Heavy-chain sequence and light-chain sequence of the starting antibody, in that order: VH: EVQLVESGGGVVQPGRSLRLSCAASGFTFSNYAMHWVRQAPGKGPEWVAVILPKGGTTHSADSVKGRFTISRDNSFNTLYLQMNSLGPEDTAVYYCARDKHAKVDVILETSLEFWGQGTLVTVSS VL: QSVLTQPPSVSGAPGQRVTISCTGSSSNVGYGDFVHWYQQLPGRAPKLLIFDDSKRASGVPDRFSGSKSGTSASLAITGLQTEDEAYYYCQSVDVELPRLVFGGGTKVTVL
Target sequence, a Rieske domain-containing protein from Bacteroidota: MEWIKIFESSSRAEEVLKENHPRLLMVREKRICIVKREGKIYAVQNSCTHSAGSLHLGTINFKGELVCPQHQYQFNLKTGRENSQRSADLECYPIRESDDGVFIGI

Modelled complex:
Amino acid sequence: MEWIKIFESSSRAEEVLKENHPRLLMVREKRICIVKREGKIYAVQNSCTHSAGSLHLGTINFKGELVCPQHQYQFNLKTGRENSQRSADLECYPIRESDDGVFIGI
Amino acid sequence: EVQLVESGGGVVQPGRSLRLSCAASGFTFSNYAMHWVRQAPGKGPEWVAVILPKGGTTHSADSVKGRFTISRDNSFNTLYLQMNSLGPEDTAVYYCARDKHAKVDVILETSLEFWGQGTLVTVSS
Amino acid sequence: QSVLTQPPSVSGAPGQRVTISCTGSSSNVGYGDFVHWYQQLPGRAPKLLIFDDSKRASGVPDRFSGSKSGTSASLAITGLQTEDEAYYYCQSVDVELPRLVFGGGTKVTVL
Repeated sequence: MEWIKIFESSSRAEEVLKENHPRLLMVREKRICIVKREGKIYAVQNSCTHSAGSLHLGTINFKGELVCPQHQYQFNLKTGRENSQRSADLECYPIRESDDGVFIGI
Repeated sequence: EVQLVESGGGVVQPGRSLRLSCAASGFTFSNYAMHWVRQAPGKGPEWVAVILPKGGTTHSADSVKGRFTISRDNSFNTLYLQMNSLGPEDTAVYYCARDKHAKVDVILETSLEFWGQGTLVTVSS
Repeated sequence: QSVLTQPPSVSGAPGQRVTISCTGSSSNVGYGDFVHWYQQLPGRAPKLLIFDDSKRASGVPDRFSGSKSGTSASLAITGLQTEDEAYYYCQSVDVELPRLVFGGGTKVTVL
């Protein structure tokens, strides 16, 4: 696992990431969907496992699940699991916040 | 004082190659992603490519992908752009620019804090 | 064609207020990404003026201000001065392309 710096500080991450607003991140040719929710940053694969839809164009529902924009499949941000298990789990990437920045494990 | 000085521009015929250089000083070069941006006469800027601080990861605009290669030498504080298969549409002033954010090793939302004065590339027969 | 749309020119007398629009799409400005602005004086390279929608770069007077709403951003210059005559470009990141995208530029003429 390689740790890659994605923000220079937690303060910069706060400026860029809005609560419950999915964003696209490009890391080493991987397209990753990043979501900030309740003070924690989550990272999952950006491709919906049902339709290959772009999850960064989706929404976060009232349960905190990532909703694919094409067919509204709903994924848990911690586990990547689709809530009815009709499609494969999303790959999840660990996030580490430290004094030296915010890092993603890939 | 941050300084970026581009060189290597000139007049070339279509299908030929050029290599641009950008000499950087006044900051820790290896801490910053570096960009090439070009500006055709009378037009707005067009982003060309970025190379991340470590130098192993690059991204480029579709219009130049496969023809242009961005590289860097962190030992000599120098950024490069190898331009192959040049056409008239590549005629522009080419700027070297420093990413605003230090030590970030991904493509993310950003702006370009310092720009060089540019080097002119003219592709004509 | 530039990804972001700006008017080709605006003009004003000294002391007046001018505004420059920058219109994008749902994949850039409308996605909620920051908009940045550059000033390019005649014969010079672009210089960062406003970043992160509304923050002024170092040394930029407070008569320059930026804002964003929906798919559009705006740069305002109040108290227009002769040295403000320049080209102004907006910039954002497009999440579909993906890359930095610029406007075509707006010439500000001081009458």

Each chain is numbered straight through from its first residue. The target site combines strand residues E2 to F7, R23 to V27 and R31, helix residues R12, E15, V16 and H56, and the loop residues E8, H21 and R28. Oily side chains such as I4, I6, F7, L24, L25 and M26 sit among many charged ones. In the starting design, heavy-chain CDR-H3 runs along the first strand, while the light-chain loops reach R12, E15, H21 and R23. Everything said here about structure and binding is computed; none of it has been measured.

Problem: The first variant carries the light-chain mutation D52W. D52, in CDR-L2, forms a salt bridge with target R12 and sits near the like-charged E15. Explain how D52W changes binding to the target.

Solution: It is predicted to erode binding badly, so the starting design remains the current lead. The model finds no trustworthy placement for W52, so its contacts can't be read. A likely reason is that tryptophan has no negative charge to offer R12.

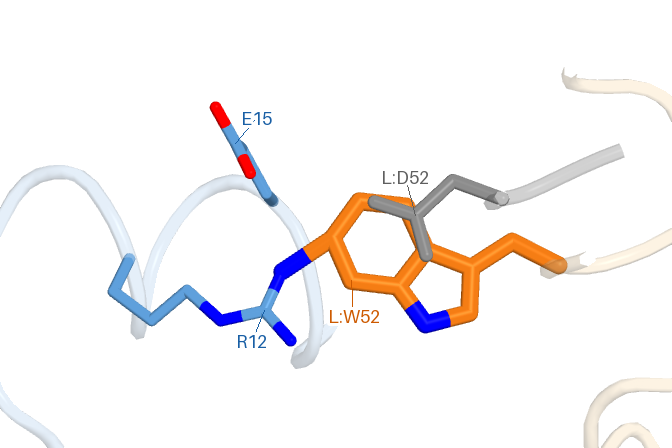
Light-chain D52W with target residues R12 and E15; the old side chain is gray, the new one orange and the target blue. Throughout, dashed lines are the polar contacts of just the one model drawn; the text goes by what most predictions agree on, which may be fewer bonds.

Problem: The next variant joins two light-chain mutations, Y31F/P98L. Y31, in CDR-L1, packs against target H21 and R23, its backbone H-bonds to H21, and its side chain H-bonds to the backbone of P22 and H56. P98, in CDR-L3, has no steady contact. What's the binding verdict on Y31F/P98L?

Solution: Indifferent: no real change is predicted, and the current lead stays. F31 keeps only faint contact with H21, P22 and R23, while L98 packs against L24. Phenylalanine lacks the hydroxyl that tyrosine uses for H-bonds; the new oily contact may offset that loss, but the pair can't be separated.

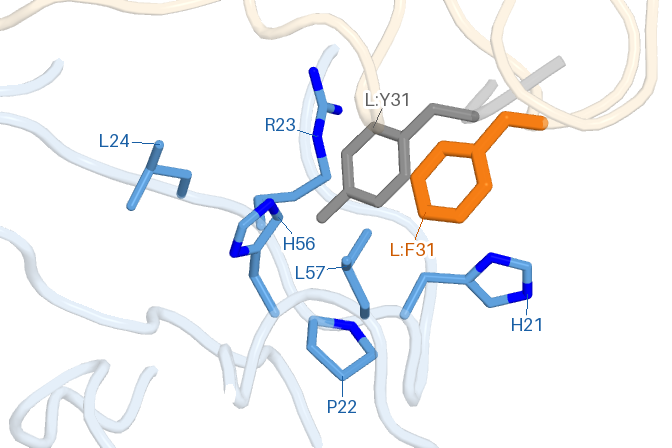
Light-chain Y31F, with target residues H21, P22, R23, L24, H56 and L57.

Problem: Now light-chain F34Q, in CDR-L1. In the current lead, F34 packs against target E15 and V16. Would you kindly tell me whether the F34Q variant is a gain or a loss for binding, in your view?

Solution: Seemingly a loss, by the prediction, and a plain one; the current lead stays. Q34 makes only slight contact with R23, and neighboring light-chain D33 trades its salt bridge with R23 for one with K18. Glutamine is polar and not aromatic, so it probably replaces the phenylalanine packing poorly.

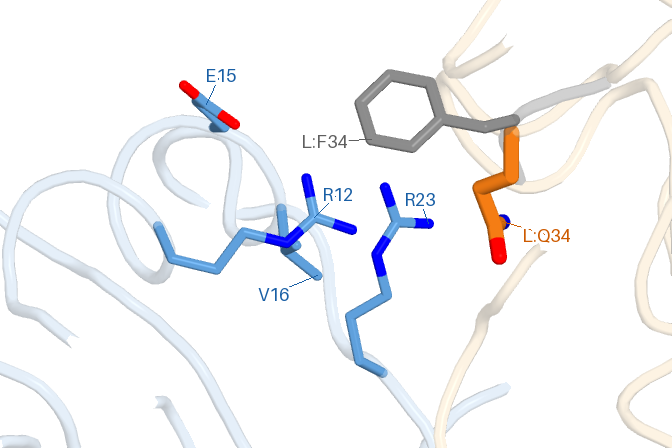
Light-chain F34Q, with target residues R12, E15, V16 and R23.

Problem: The same position takes a shorter polar side chain in light-chain F34N, again replacing the packing on E15 and V16. Is binding to the target preserved, improved, or reduced following F34N?

Solution: Reduced, the model predicts, and plainly so; the current lead stays. N34 has no steady target contact. Light-chain D33 again switches from R23 to K18, and heavy-chain V104 loses its packing on I6. Asparagine is likely too small and too polar to do phenylalanine's job.

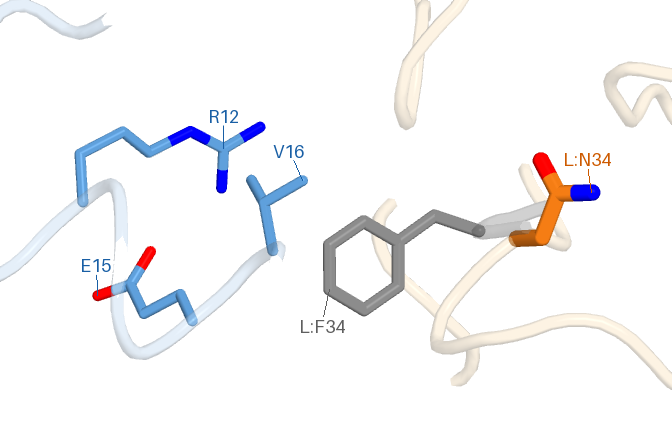
Light-chain F34N, with target residues R12, E15 and V16.

Problem: Light-chain E96Y swaps a charged CDR-L3 residue for an aromatic one. In the current lead, E96 only grazes target L57. Explain how E96Y changes binding to the target.

Solution: It is predicted to leave binding about as is, and the current lead stays. Y96 does pack against L57, as a large aromatic side chain can, but heavy-chain H101 loses its H-bond to E8. The gain and the loss may roughly cancel.

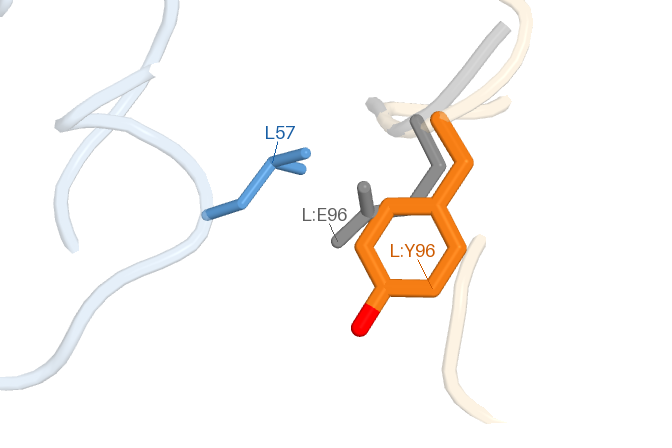
Light-chain E96Y with target residue L57, the old binder laid onto the new pose.

Problem: Light-chain F34I puts a branched, oily side chain where F34 packs against target E15 and V16. What's the binding verdict on F34I?

Solution: Unfavorable: much weaker binding is predicted, and the current lead stays. No dependable pose emerges, so there are no new contacts to interpret. Isoleucine is oily too, which suggests that oiliness alone is not enough here; the aromatic ring may matter.

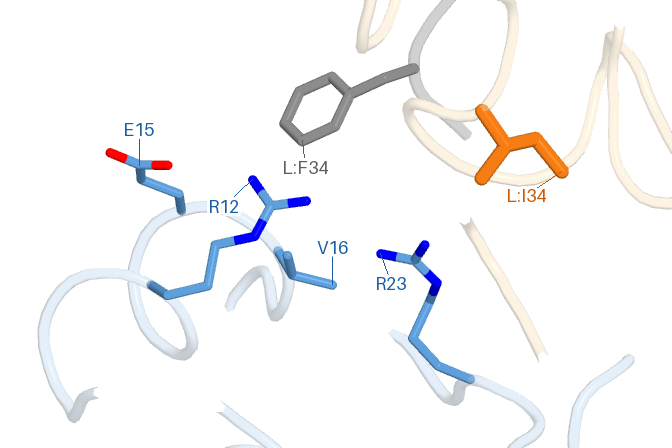
Light-chain F34I, with target residues R12, E15, V16 and R23.

Problem: Light-chain F34G removes the side chain altogether, and with it whatever packed against target E15 and V16. Would you kindly tell me whether the F34G variant is a gain or a loss for binding, in your view?

Solution: Seemingly a loss, and a large one in the prediction; the current lead stays. The model can't place the variant with confidence. Glycine has no side chain to pack with, which is probably the heart of the matter.

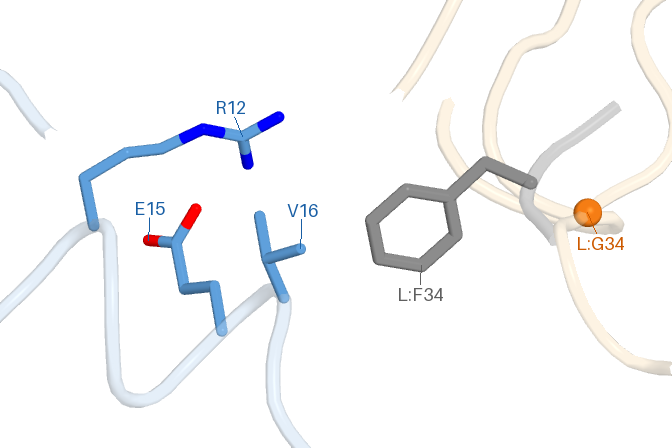
Light-chain F34G, with target residues R12, E15 and V16.

Problem: Light-chain F34V offers a small oily side chain in place of the phenylalanine that packs against target E15 and V16. Is binding to the target preserved, improved, or reduced following F34V?

Solution: Reduced, and greatly, according to the model; the current lead stays. Again the predicted complex is too uncertain to yield contacts. Valine is smaller than phenylalanine and has no ring, so it likely fills the space less well.

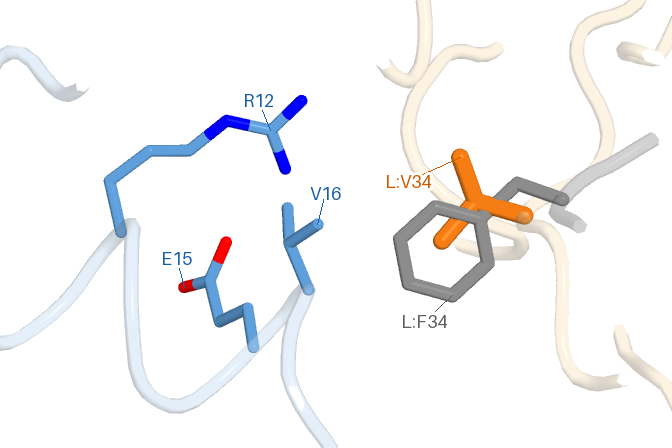
Light-chain F34V, with target residues R12, E15 and V16.

Problem: Light-chain F34K brings a long, positively charged side chain to the spot where F34 packs against target E15 and V16. Explain how F34K changes binding to the target.

Solution: It is expected to erode binding, plainly though not drastically; the current lead stays. K34 has only a light touch on E15, despite their opposite charges. That attraction apparently doesn't make up for the lost aromatic packing.

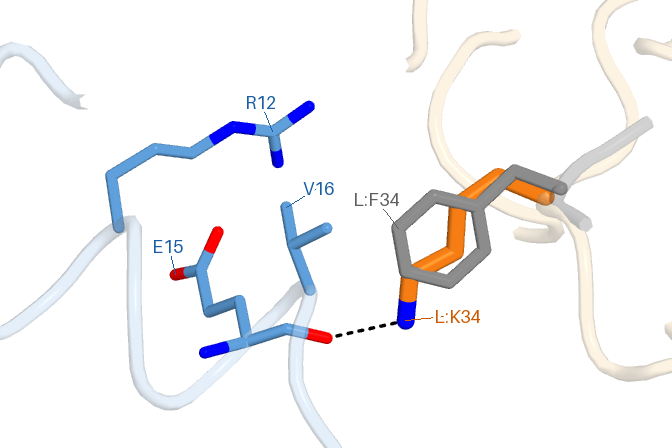
Light-chain F34K, with target residues R12, E15 and V16.

Problem: Light-chain Y31A trims the CDR-L1 tyrosine to a methyl group. Y31 packs against target H21 and R23, H-bonds to H21 through its backbone, and to the backbone of P22 and H56 through its side chain. What's the binding verdict on Y31A?

Solution: Favorable: much stronger binding is predicted, and this variant becomes the current lead. A31 itself has no steady contact. Elsewhere, light-chain E96 gains a salt bridge with R31 and light-chain P98 packs against M26. Perhaps the smaller side chain makes room for these neighbors to engage.

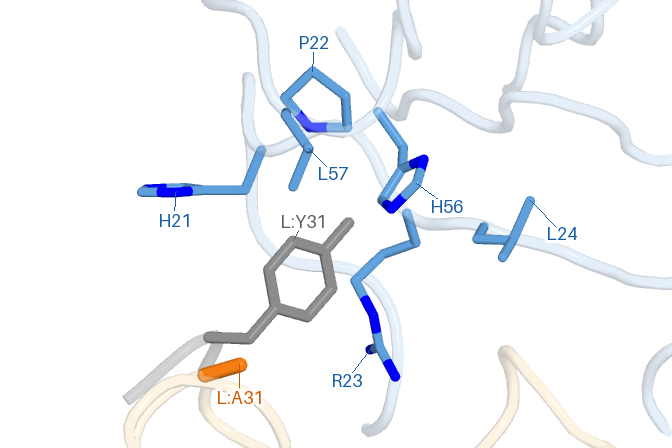
Light-chain Y31A, with target residues H21, P22, R23, L24, H56 and L57.

Problem: Two mutations come together, heavy-chain K103R and light-chain P98A. In the current lead, K103, in CDR-H3, packs against target K5, and P98, in CDR-L3, packs against M26. Would you kindly tell me whether the K103R/P98A variant is a gain or a loss for binding, in your view?

Solution: Seemingly a loss, and a large one as modelled; the current lead stays. R103 and A98 make only weak contact, with K5 and R31 respectively. Heavy-chain I107 and L108 pick up contacts with M26 and L25, but the E96 salt bridge with R31 disappears, as does the backbone H-bond from heavy-chain E109 to R12. Losing that charge pair may hurt; which mutation is to blame stays open.

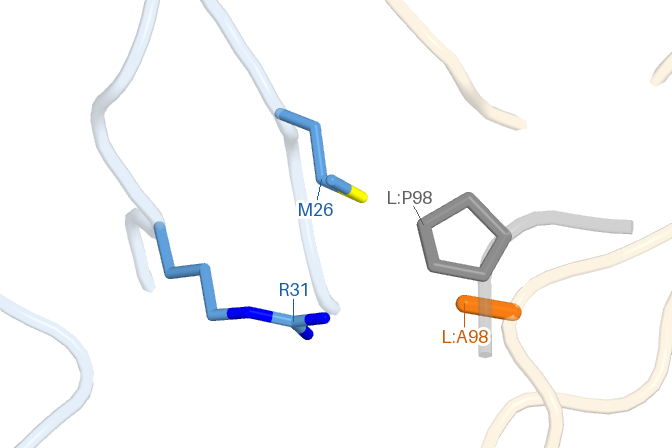
Light-chain P98A with target residues M26 and R31, the old binder laid onto the new pose.

Problem: Heavy-chain G55D adds a negative charge to CDR-H2, where G55 has no steady target contact. Is binding to the target preserved, improved, or reduced following G55D?

Solution: Improved, the prediction says, by a clear margin, and the variant becomes the current lead. D55 packs against R28 and forms a salt bridge with it. Heavy-chain K54 also gains an H-bond to the backbone of W3. Opposite charges attract, so aspartate probably suits this arginine.

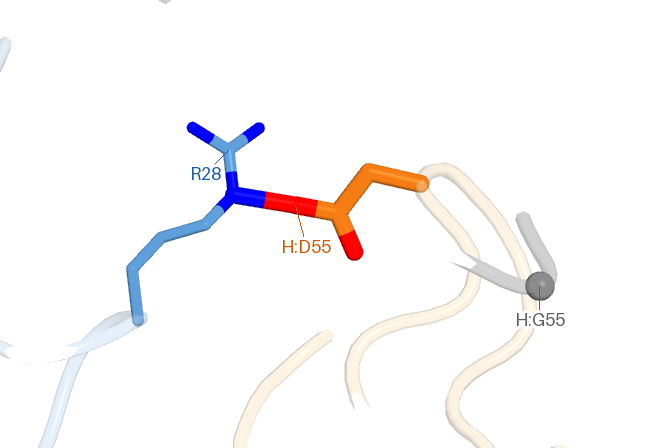
Heavy-chain G55D with target residue R28, the old binder laid onto the new pose.

Problem: The next variant pairs heavy-chain D105E with light-chain P98N. D105, in CDR-H3, shares a backbone-to-backbone H-bond with target K5; P98 packs against M26. Explain how D105E/P98N changes binding to the target.

Solution: It is predicted to boost binding, clearly, and becomes the current lead. E105 keeps the backbone pairing, packs against I4 and K5, and adds a side-chain H-bond to the backbone of K5. N98 still packs against M26. Some contacts vanish, among them K54's H-bond to W3. Glutamate's extra length may explain its added contacts, but the two mutations' shares can't be told apart.

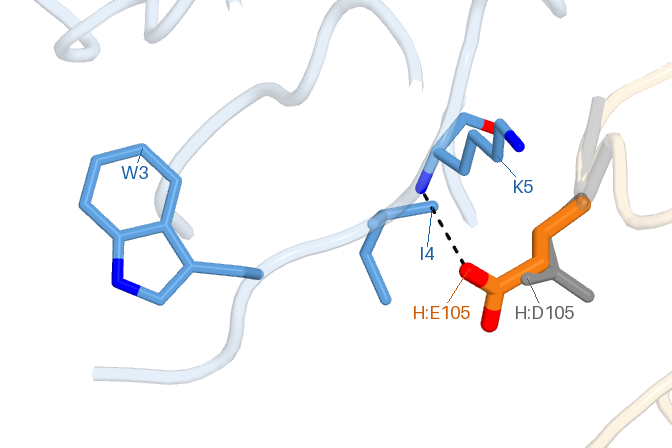
Heavy-chain D105E, with target residues W3, I4 and K5.

Problem: Light-chain F34P returns to CDR-L1. In the current lead, F34 packs against target R12, E15 and V16. What's the binding verdict on F34P?

Solution: Unfavorable: far weaker binding is predicted, and the current lead stays. The model commits to no clear pose. Proline is smaller than phenylalanine and not aromatic, so the packing is probably lost.

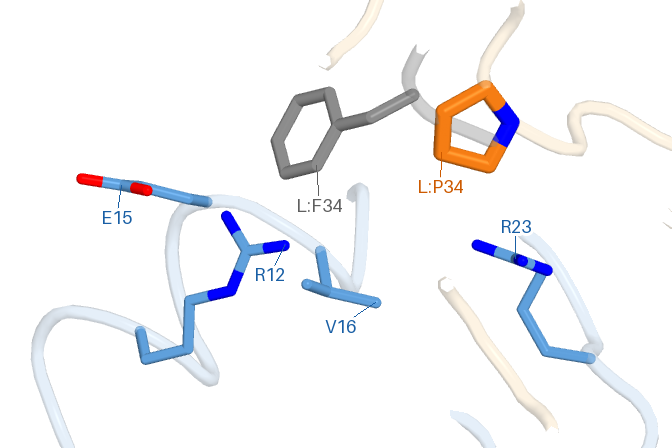
Light-chain F34P, with target residues R12, E15, V16 and R23.

Problem: Light-chain K55L replaces a charged CDR-L2 residue with an oily one. K55 forms a salt bridge with target E15. Would you kindly tell me whether the K55L variant is a gain or a loss for binding, in your view?

Solution: Seemingly a loss, and a severe one in the prediction; the current lead stays. The modelled complex is not reliable enough to show what L55 touches. Leucine can't pair with E15's negative charge, which likely counts against it.

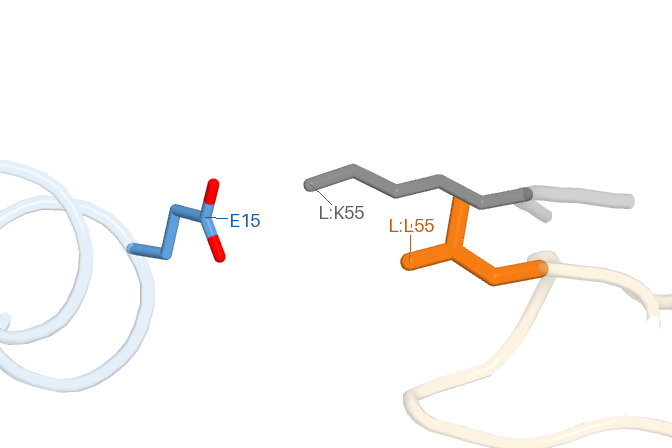
Light-chain K55L, with target residue E15.

The overall best is therefore the lead carrying light-chain Y31A and P98N with heavy-chain G55D and D105E, predicted to bind far better than the starting design. Its heavy-chain and light-chain sequences: VH: EVQLVESGGGVVQPGRSLRLSCAASGFTFSNYAMHWVRQAPGKGPEWVAVILPKDGTTHSADSVKGRFTISRDNSFNTLYLQMNSLGPEDTAVYYCARDKHAKVEVILETSLEFWGQGTLVTVSS VL: QSVLTQPPSVSGAPGQRVTISCTGSSSNVGAGDFVHWYQQLPGRAPKLLIFDDSKRASGVPDRFSGSKSGTSASLAITGLQTEDEAYYYCQSVDVELNRLVFGGGTKVTVL

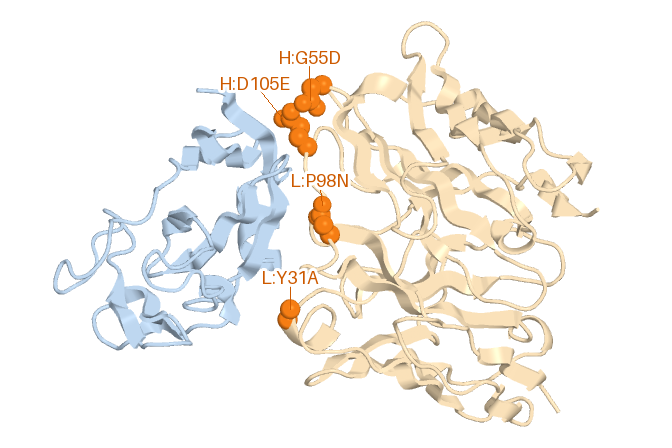
The whole final complex, target pale blue and binder pale orange, with the side chains that differ from the start as orange spheres.

What does this target want from a binder? The predictions favor matching its charges: a negative side chain at light-chain 52 for R12, a positive one at light-chain 55 for E15, and a negative one at heavy-chain 55 for R28. They favor phenylalanine at light-chain 34, against R12, E15 and V16; polar, charged, small and branched oily replacements all fall short. At light-chain 31, small alanine does far better than tyrosine, so many contacts at one position needn't mean a better binder.

Other lessons are less certain. Glutamate at heavy-chain 105 and asparagine at light-chain 98 look good together, but neither is tested alone. Keeping lysine at heavy-chain 103 seems prudent, though arginine was tried only alongside P98A. Light-chain E96 pairs with R31 in the final design, yet its one replacement was tried before that salt bridge appeared. Heavy-chain V104, V106 and L108 cover oily I6, L25, V27 and F7, and remain untested. Above all, avoid removing the charges that face R12 and E15, or the aromatic ring between them.